# Editing a nanobody against an archaeal winged helix-turn-helix protein

Target, a winged helix-turn-helix domain-containing protein from Archaea (possibly one domain of it): MGTDRDRVWAGVLRVSNEQAGFSIEEISRVCEELFGEDAPSRDTIDDTVATMIEWNVLESFGFNGGVTYYIRNDEDINP

Starting nanobody: DVQLVESGGGLVQPGGSLRLSCAASESTISGYVMAWYRQGPGEQRELVAVINSGGITFYADSVKGRFTISRDNAKNMVYLLMSNLRPEDTAVYYCNRLNYEPWGQGTQVTVSS

The two are predicted to dock like this:
């Protein structure tokens, strides 16, 4: 059961290494590339992303009239 | 908390270039997603570009290929290099953490023939 959630996390990590903002469709597509028939459902992706936002791991944003994007929130004190 | 001061705006002809700077004080930006926004006359403020803590960027379609956001965490600075400017780029430009308040005064960019 934690496996589907872990797969969403893996998809988010993969896409966030390539671009700062990403959509649900991009997460889903990357998850399908990584996991094929074991890819998490759209409902699981939506629920996991909502949890990640609630935990302040992701933030949402959008451009005018556009798709909602998400971005990984990094709160390290890092240089 | 963090104080952000935008600079580098001015009057330029279409096709020209400007480099905006954003100086942060009081707190480091190094762990945060940073963004440039702009607000044109009579318009709502809109997101232009974002850059995550690792330097990966994302742009509005209207500026993609013409604007470059960058950061220097050691100097606590964010930059926006604008090239091939158009009259519709005329706006007050603001730097901030993504989705964060409050806003600075911004820096005015005017593109006029």
């Amino acid at each position: 059961m934690g496996t589907d959630r872990d797969r969403v996390w893996a998809g988010v990590l993969r896409v966030s290494n390539e671009q700062a903002g990403f959509s649900i469709e991009e997460i889903s597509r990357v998850c399908e590339e990584l996991f094929g028939e074991d890819a998490p459902s759209r409902d699981t992706i939506d629920d996991t992303v909502a949890t990640m936002i609630e935990w302040n791991v992701l933030e949402s944003f959008g451009f005018n009239g556009g798709v909602t994007y998400y971005i990984r929130n990094d709160e390290d004190i890092n240089p | 908390d963090v104080q952000l001061v935008e600079s580098g705006g001015g009057l330029v002809q279409p096709g020209g270039s400007l480099r905006l700077s954003c100086a942060a004080s009081e707190s480091t930006i190094s762990g945060y997603v940073m963004a440039w926004y702009r607000q044109g006359p009579g318009e709502q403020r809109e997101l232009v570009a974002v850059i995550n803590s690792g330097g990966i960027t994302f742009y509005a379609d209207s500026v993609k290929g013409r604007f470059t956001i960058s950061r220097d965490n050691a100097k606590n600075m964010v930059y926006l290099l604008m090239s091939n400017l158009r009259p519709e780029d005329t706006a007050v430009y603001y730097c901030n953490r993504l989705n964060y308040e409050p806003w600075g005064q911004g820096t005015q960019v005017t593109v006029s023939s």

In the starting model, the nanobody's V33, L47, V50, F58, A60 and L98 covered a largely nonpolar strand surface formed by the target's F61, F63, Y69 and I71. Around it, binder I56 lay against target N17, Q19 and A20, while binder E46, S53 and N99 made hydrogen bonds. Numbering is sequential along each chain, not an antibody scheme.

All structures and binding changes here come from computer predictions, with nothing measured. Each variant was built on the current lead, the best design up to that point, and compared with it.

## N99D

N99D in CDR3 was predicted to destabilize the complex. The asparagine had hydrogen-bonded to the target's E59 and the backbone of S60, whereas the variant could not be placed reliably. Aspartate lacks the amide's hydrogen-bond donor and would bring a negative charge next to E59, which may explain the loss.

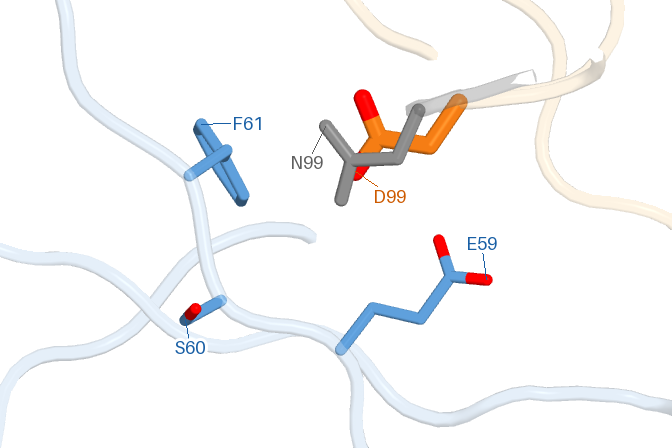
N99D near target E59, S60 and F61, with the old side chain in gray, the new one in orange and target residues in blue. Here and below, any dashes link polar atoms that lie close in one sampled model; the discussion ignores those that don't recur across predictions.

## V33L

With V33L in CDR1, computed binding went down. Valine had rested against the target's I71, and leucine left the binding arrangement uncertain. Extra hydrocarbon alone apparently did not suit this spot.

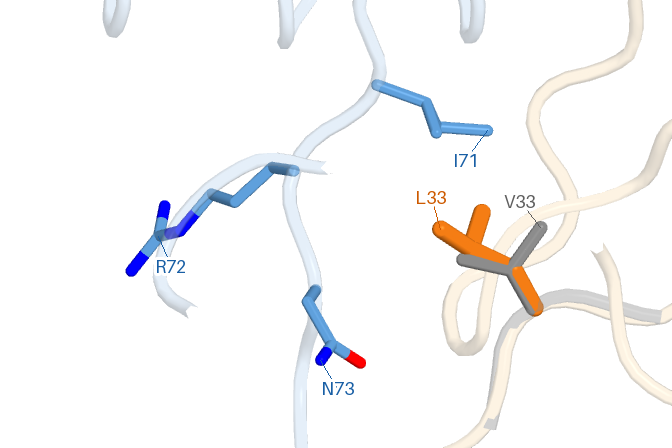
V33L beside target I71, R72 and N73, with the variant laid onto the earlier design's pose.

## Y59M

Y59M in CDR2 ranked level with the current lead and was not kept. Both side chains only grazed the target's F63, so probably little depended on the ring. Elsewhere, binder N52 gained contact with target I71, while binder I56 lost touch with target N17.

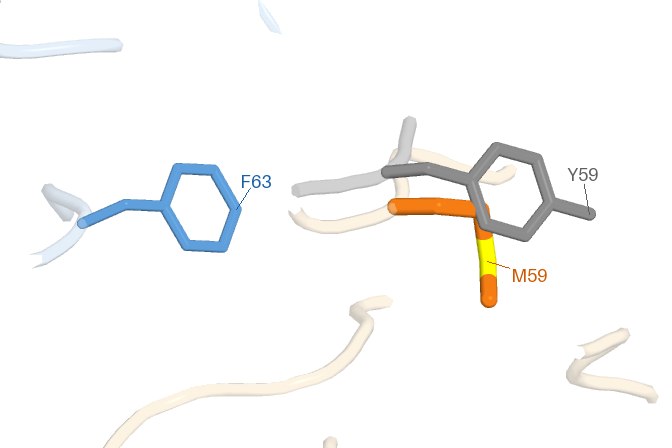
Y59M next to target F63.

## F58S

The CDR2 edit F58S was expected to hurt. Phenylalanine had nestled among the target's G21, F61, F63 and Y69, and no dependable model of the complex emerged with serine. Such a small, polar side chain presumably could not cover this aromatic patch.

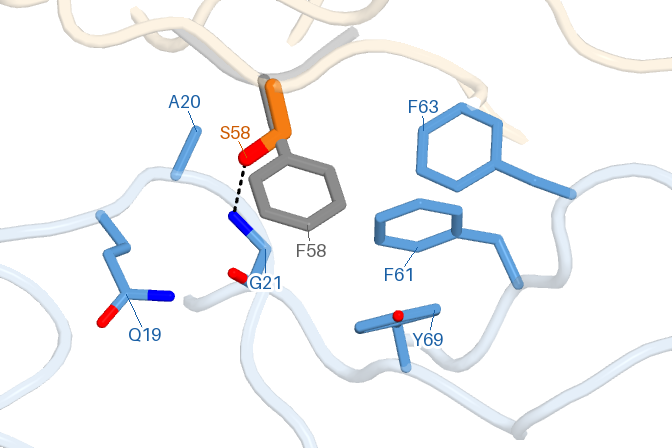
F58S among target Q19, A20, G21, F61, F63 and Y69.

## V33F

V33F scored below the current lead. Valine's contact with target I71 gave way to an uncertain placement of the nanobody. Together with leucine, this suggested that larger, purely nonpolar side chains were a poor match here.

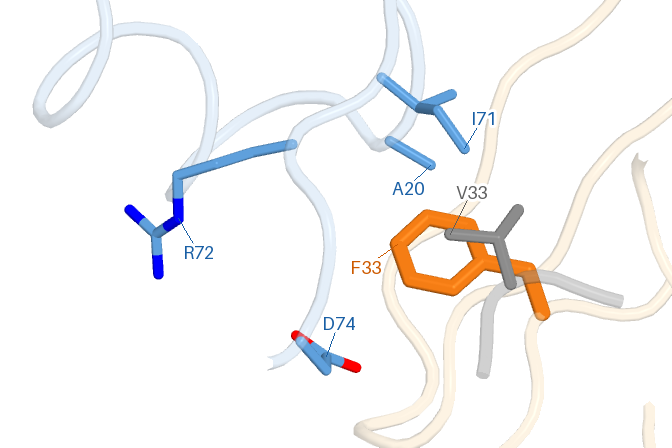
V33F near target A20, I71, R72 and D74.

## Y32T

Computed binding was essentially unchanged by Y32T in CDR1, which was set aside. Tyrosine had no consistent partner on the target, and threonine merely brushed N73, so little seemed to be at stake. The N52 and I56 contacts shifted as they had with Y59M.

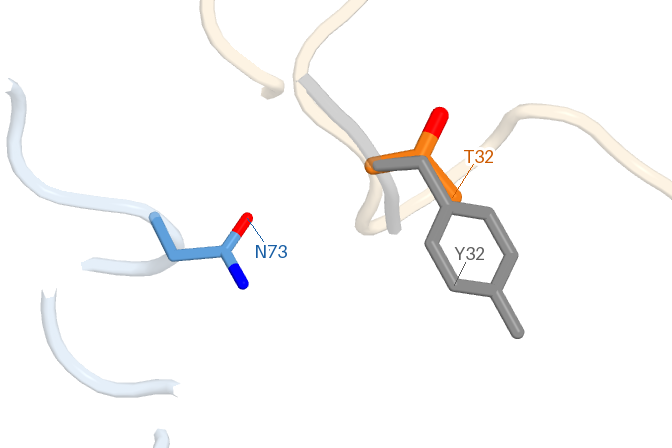
Y32T beside target N73, with the old binder laid onto the new pose.

## G31R

G31R, also in CDR1, made no real difference to predicted binding and was dropped. Glycine had skimmed the target's acidic loop at D74, E75 and D76. Arginine lay against E75 but formed no salt bridge, suggesting that merely bringing a positive charge near this loop was not enough.

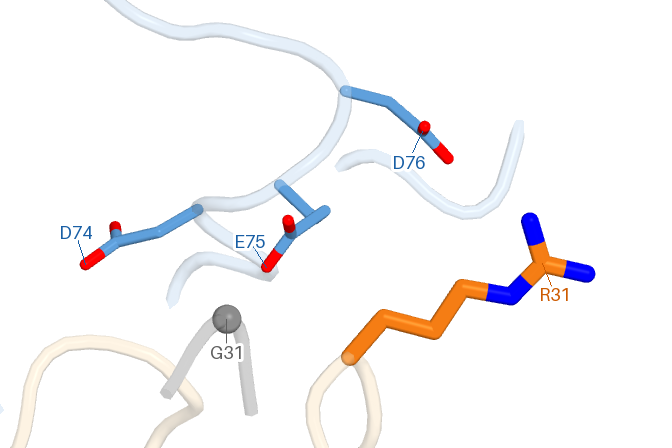
G31R alongside target D74, E75 and D76.

## V33K

V33K was predicted to stabilize the complex greatly and became the current lead. Lysine preserved valine's contact with target I71 while adding a salt bridge to E59 and a hydrogen bond to N73. Binder T57 also gained a main-chain hydrogen bond with target A20.

Lysine probably succeeded where leucine and phenylalanine had not because it does two jobs: its flexible carbon chain covers a nonpolar neighbor, and its charged tip reaches polar partners beyond.

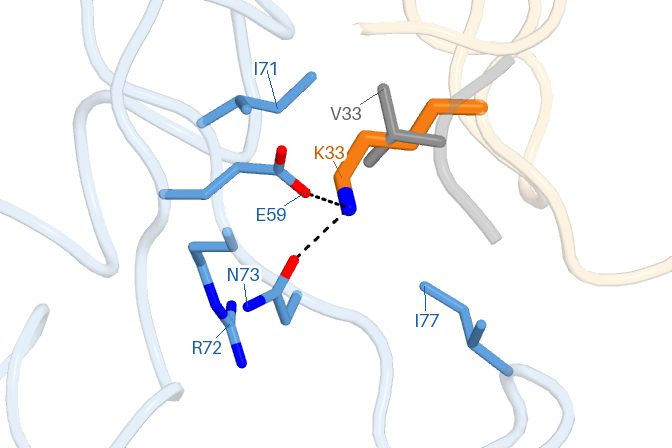
V33K with target E59, I71, R72, N73 and I77.

## S53K

S53K in CDR2 ranked about even with the V33K lead and was not adopted. Serine, which had bonded to target D74 at the start, had no regular partner in this lead. Lysine lay along target E75 and D76 and hydrogen-bonded to the E75 backbone. Like R31, it reached the acidic loop without forming a salt bridge.

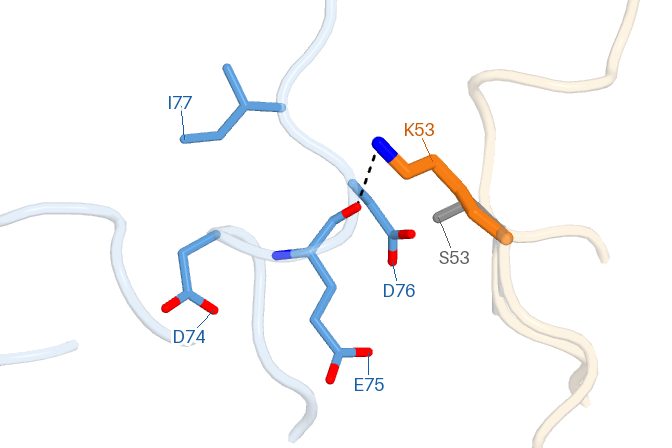
S53K beside target D74, E75, D76 and I77.

## I56K

Computed binding went up with I56K in CDR2, making V33K+I56K the current lead. Isoleucine had touched the target's N17, Q19 and A20. Lysine stayed against N17 and A20, hydrogen-bonded to the backbone of S16 at the helix, and formed a salt bridge with E75. The gain plausibly came from keeping much of the packing while giving the charged tip specific partners.

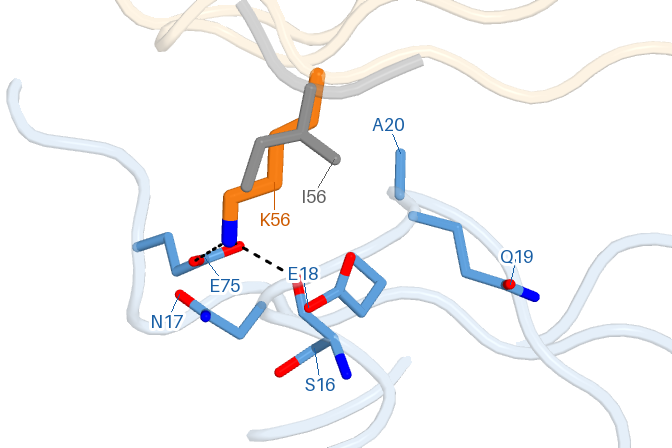
I56K among target S16, N17, E18, Q19, A20 and E75.

## Y32K

Y32K ranked lower than the current lead. In that lead, Y32 leaned on the target's P79, a contact lysine did not replace. Hydrogen bonds from binder K33, S53 and K56 to target R72, D76 and S16, respectively, also disappeared. The ring may have come to steady the interface, a role it lacked when threonine was tried.

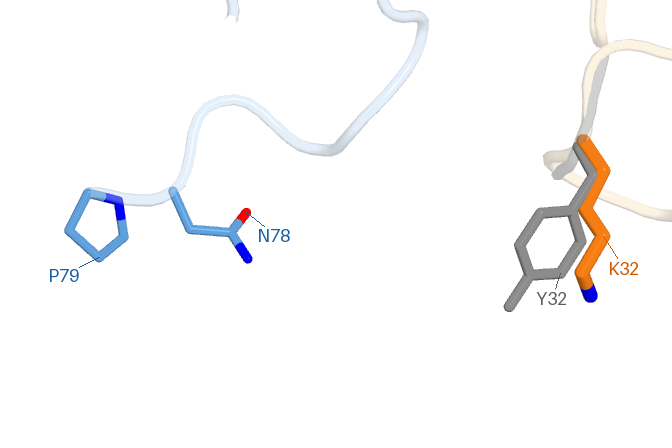
Y32K near target N78 and P79.

## S53K on the V33K+I56K lead

This time S53K was expected to hurt. Serine now hydrogen-bonded to target D76, whereas lysine made only glancing contact with E75. Binder K33 lost its salt bridge to D76 and its bond to the R72 backbone, and K56 lost its salt bridge to E75.

Another lysine may have disturbed a loop that was already well paired. An edit that is neutral in one design can carry a cost in another.

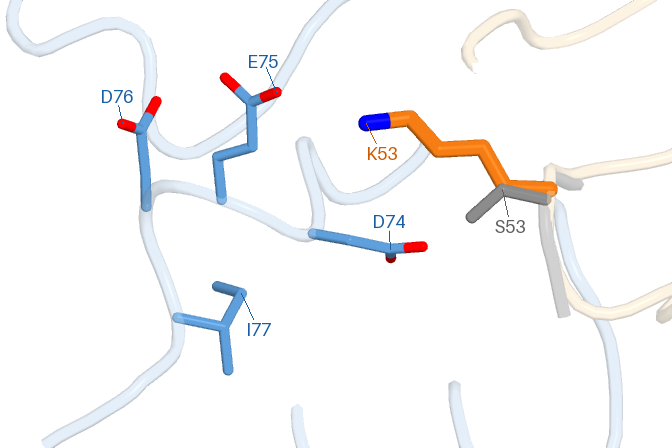
S53K on the V33K+I56K lead, beside target D74, E75, D76 and I77.

## N99K

N99K was predicted to destabilize the complex severely. Lysine turned the hydrogen bond to target E59 into a salt bridge and kept the bond to the S60 backbone. Binder K56 gained contact with target S16, but V50 and L98 both lost theirs with target F61.

The new charge pair may have come at the expense of central packing. With aspartate also unfavorable, the position seemed to prefer a compact, neutral amide.

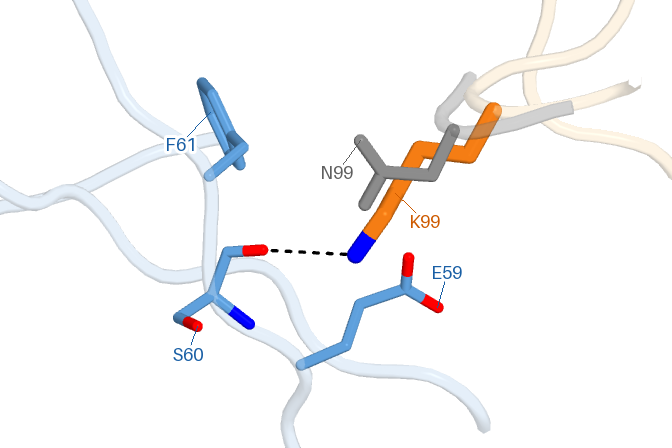
N99K near target E59, S60 and F61.

## F58H

Computed binding fell sharply with F58H. Histidine retained contact with target G21, F61, F63 and Y69 and even added a hydrogen bond to the G21 backbone. However, binder K56 lost its links to the target's S16 backbone and E75. A polar ring may sit poorly in this hydrophobic patch, though the contacts do not fully explain so large a drop.

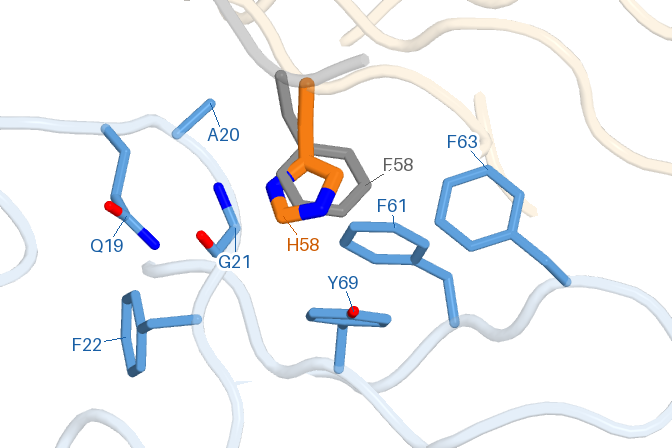
F58H among target Q19, A20, G21, F22, F61, F63 and Y69.

## K33F

K33F scored far below the current lead, and its position on the target could not be modelled reliably. Besides touching I71, lysine had formed salt bridges with target E59 and D76 and hydrogen bonds to N73 and the R72 backbone. Phenylalanine's ring can make none of those polar links, the likely reason for the fall.

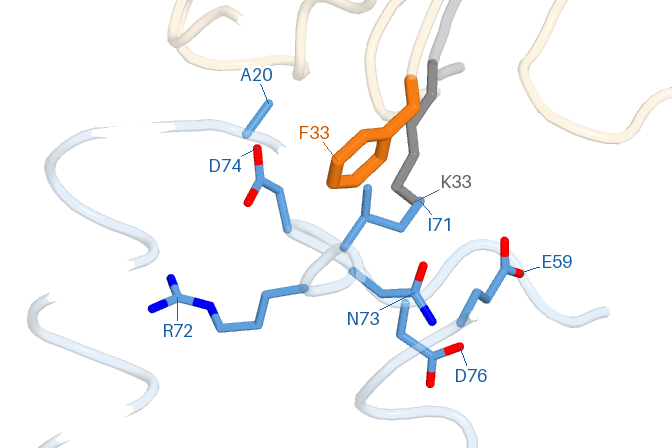
K33F with target A20, E59, I71, R72, N73, D74 and D76.

## V50L

V50L in CDR2 was expected to help and was carried into the current lead. Valine by then touched only the target's F61, whereas leucine spanned F61 and I71, probably filling the nonpolar center more completely.

Binder S53 gained a hydrogen bond to the target's I77 backbone, and K56 settled against S16 and Q19. In exchange, K33 lost its bond to the R72 backbone and L98 its contact with I71.

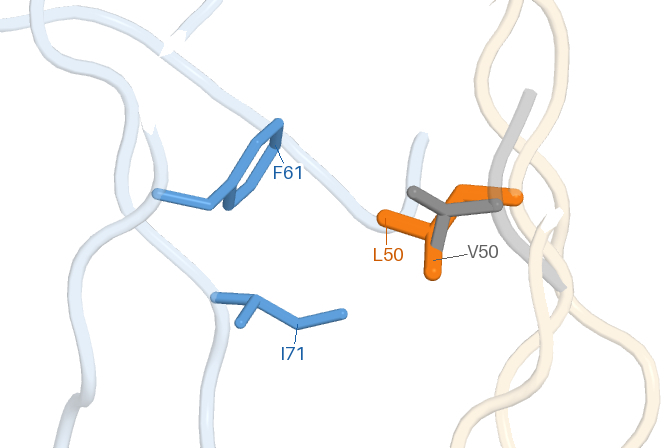
V50L against target F61 and I71.

## F58M

F58M ranked lower than the current lead. Methionine still reached target G21, F61, F63 and Y69, but not A20. Binder S53, K56 and T57 lost contacts with target I77, S16 and A20, respectively, although binder D61 gained a backbone hydrogen bond to target N64. Taken with serine and histidine, this suggested that the patch preferred a ring that was both flat and nonpolar.

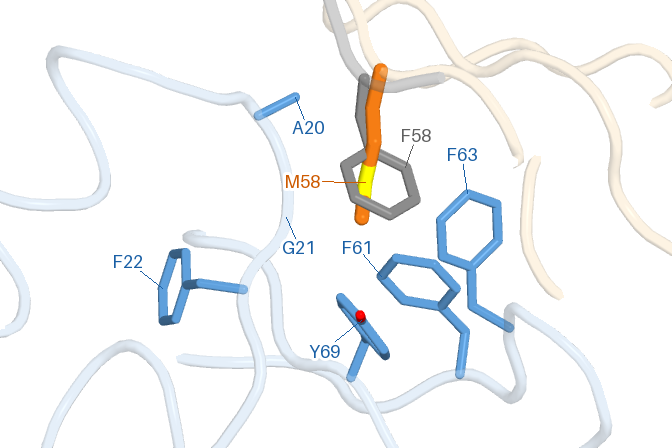
F58M among target A20, G21, F22, F61, F63 and Y69.

## The final design

The best design was V33K+I56K+V50L. It ranked far higher than the starting nanobody, and its interface was predicted with confidence.

Final sequence: DVQLVESGGGLVQPGGSLRLSCAASESTISGYKMAWYRQGPGEQRELVALINSGGKTFYADSVKGRFTISRDNAKNMVYLLMSNLRPEDTAVYYCNRLNYEPWGQGTQVTVSS

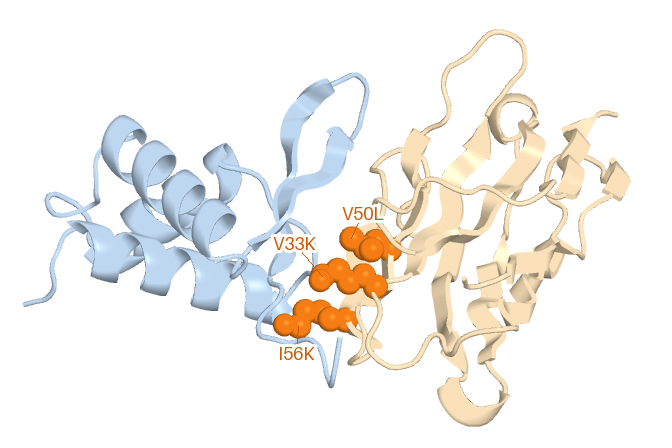
The whole final complex, with the target in pale blue, the binder in pale orange and side chains that differ from the start as orange spheres.

## What this target wants from a binder

The predictions favor a hydrophobic center over the target's F61, F63, Y69 and I71. On the binder, that means phenylalanine at 58 and leucine at 50, supported by L47, A60 and L98, which were never varied.

Around that center, they favor lysines that both pack and pair their charge. Binder K33, the largest predicted gain, lay across target I71 and reached E59, N73 and D76. Binder K56 linked the target's S16 region to E75. Small neutral residues completed the rim: binder S53 bonded to target D76 and I77, N99 to E59 and S60, and the T57 backbone to A20.

The predictions argue against larger nonpolar residues at binder position 33, serine, histidine or methionine at 58, and either charge at 99. Positive charge at 31, 32 or 53 brought no benefit and sometimes a cost. On this acidic target, an added charge was favored only where it found a specific partner and left the central packing intact.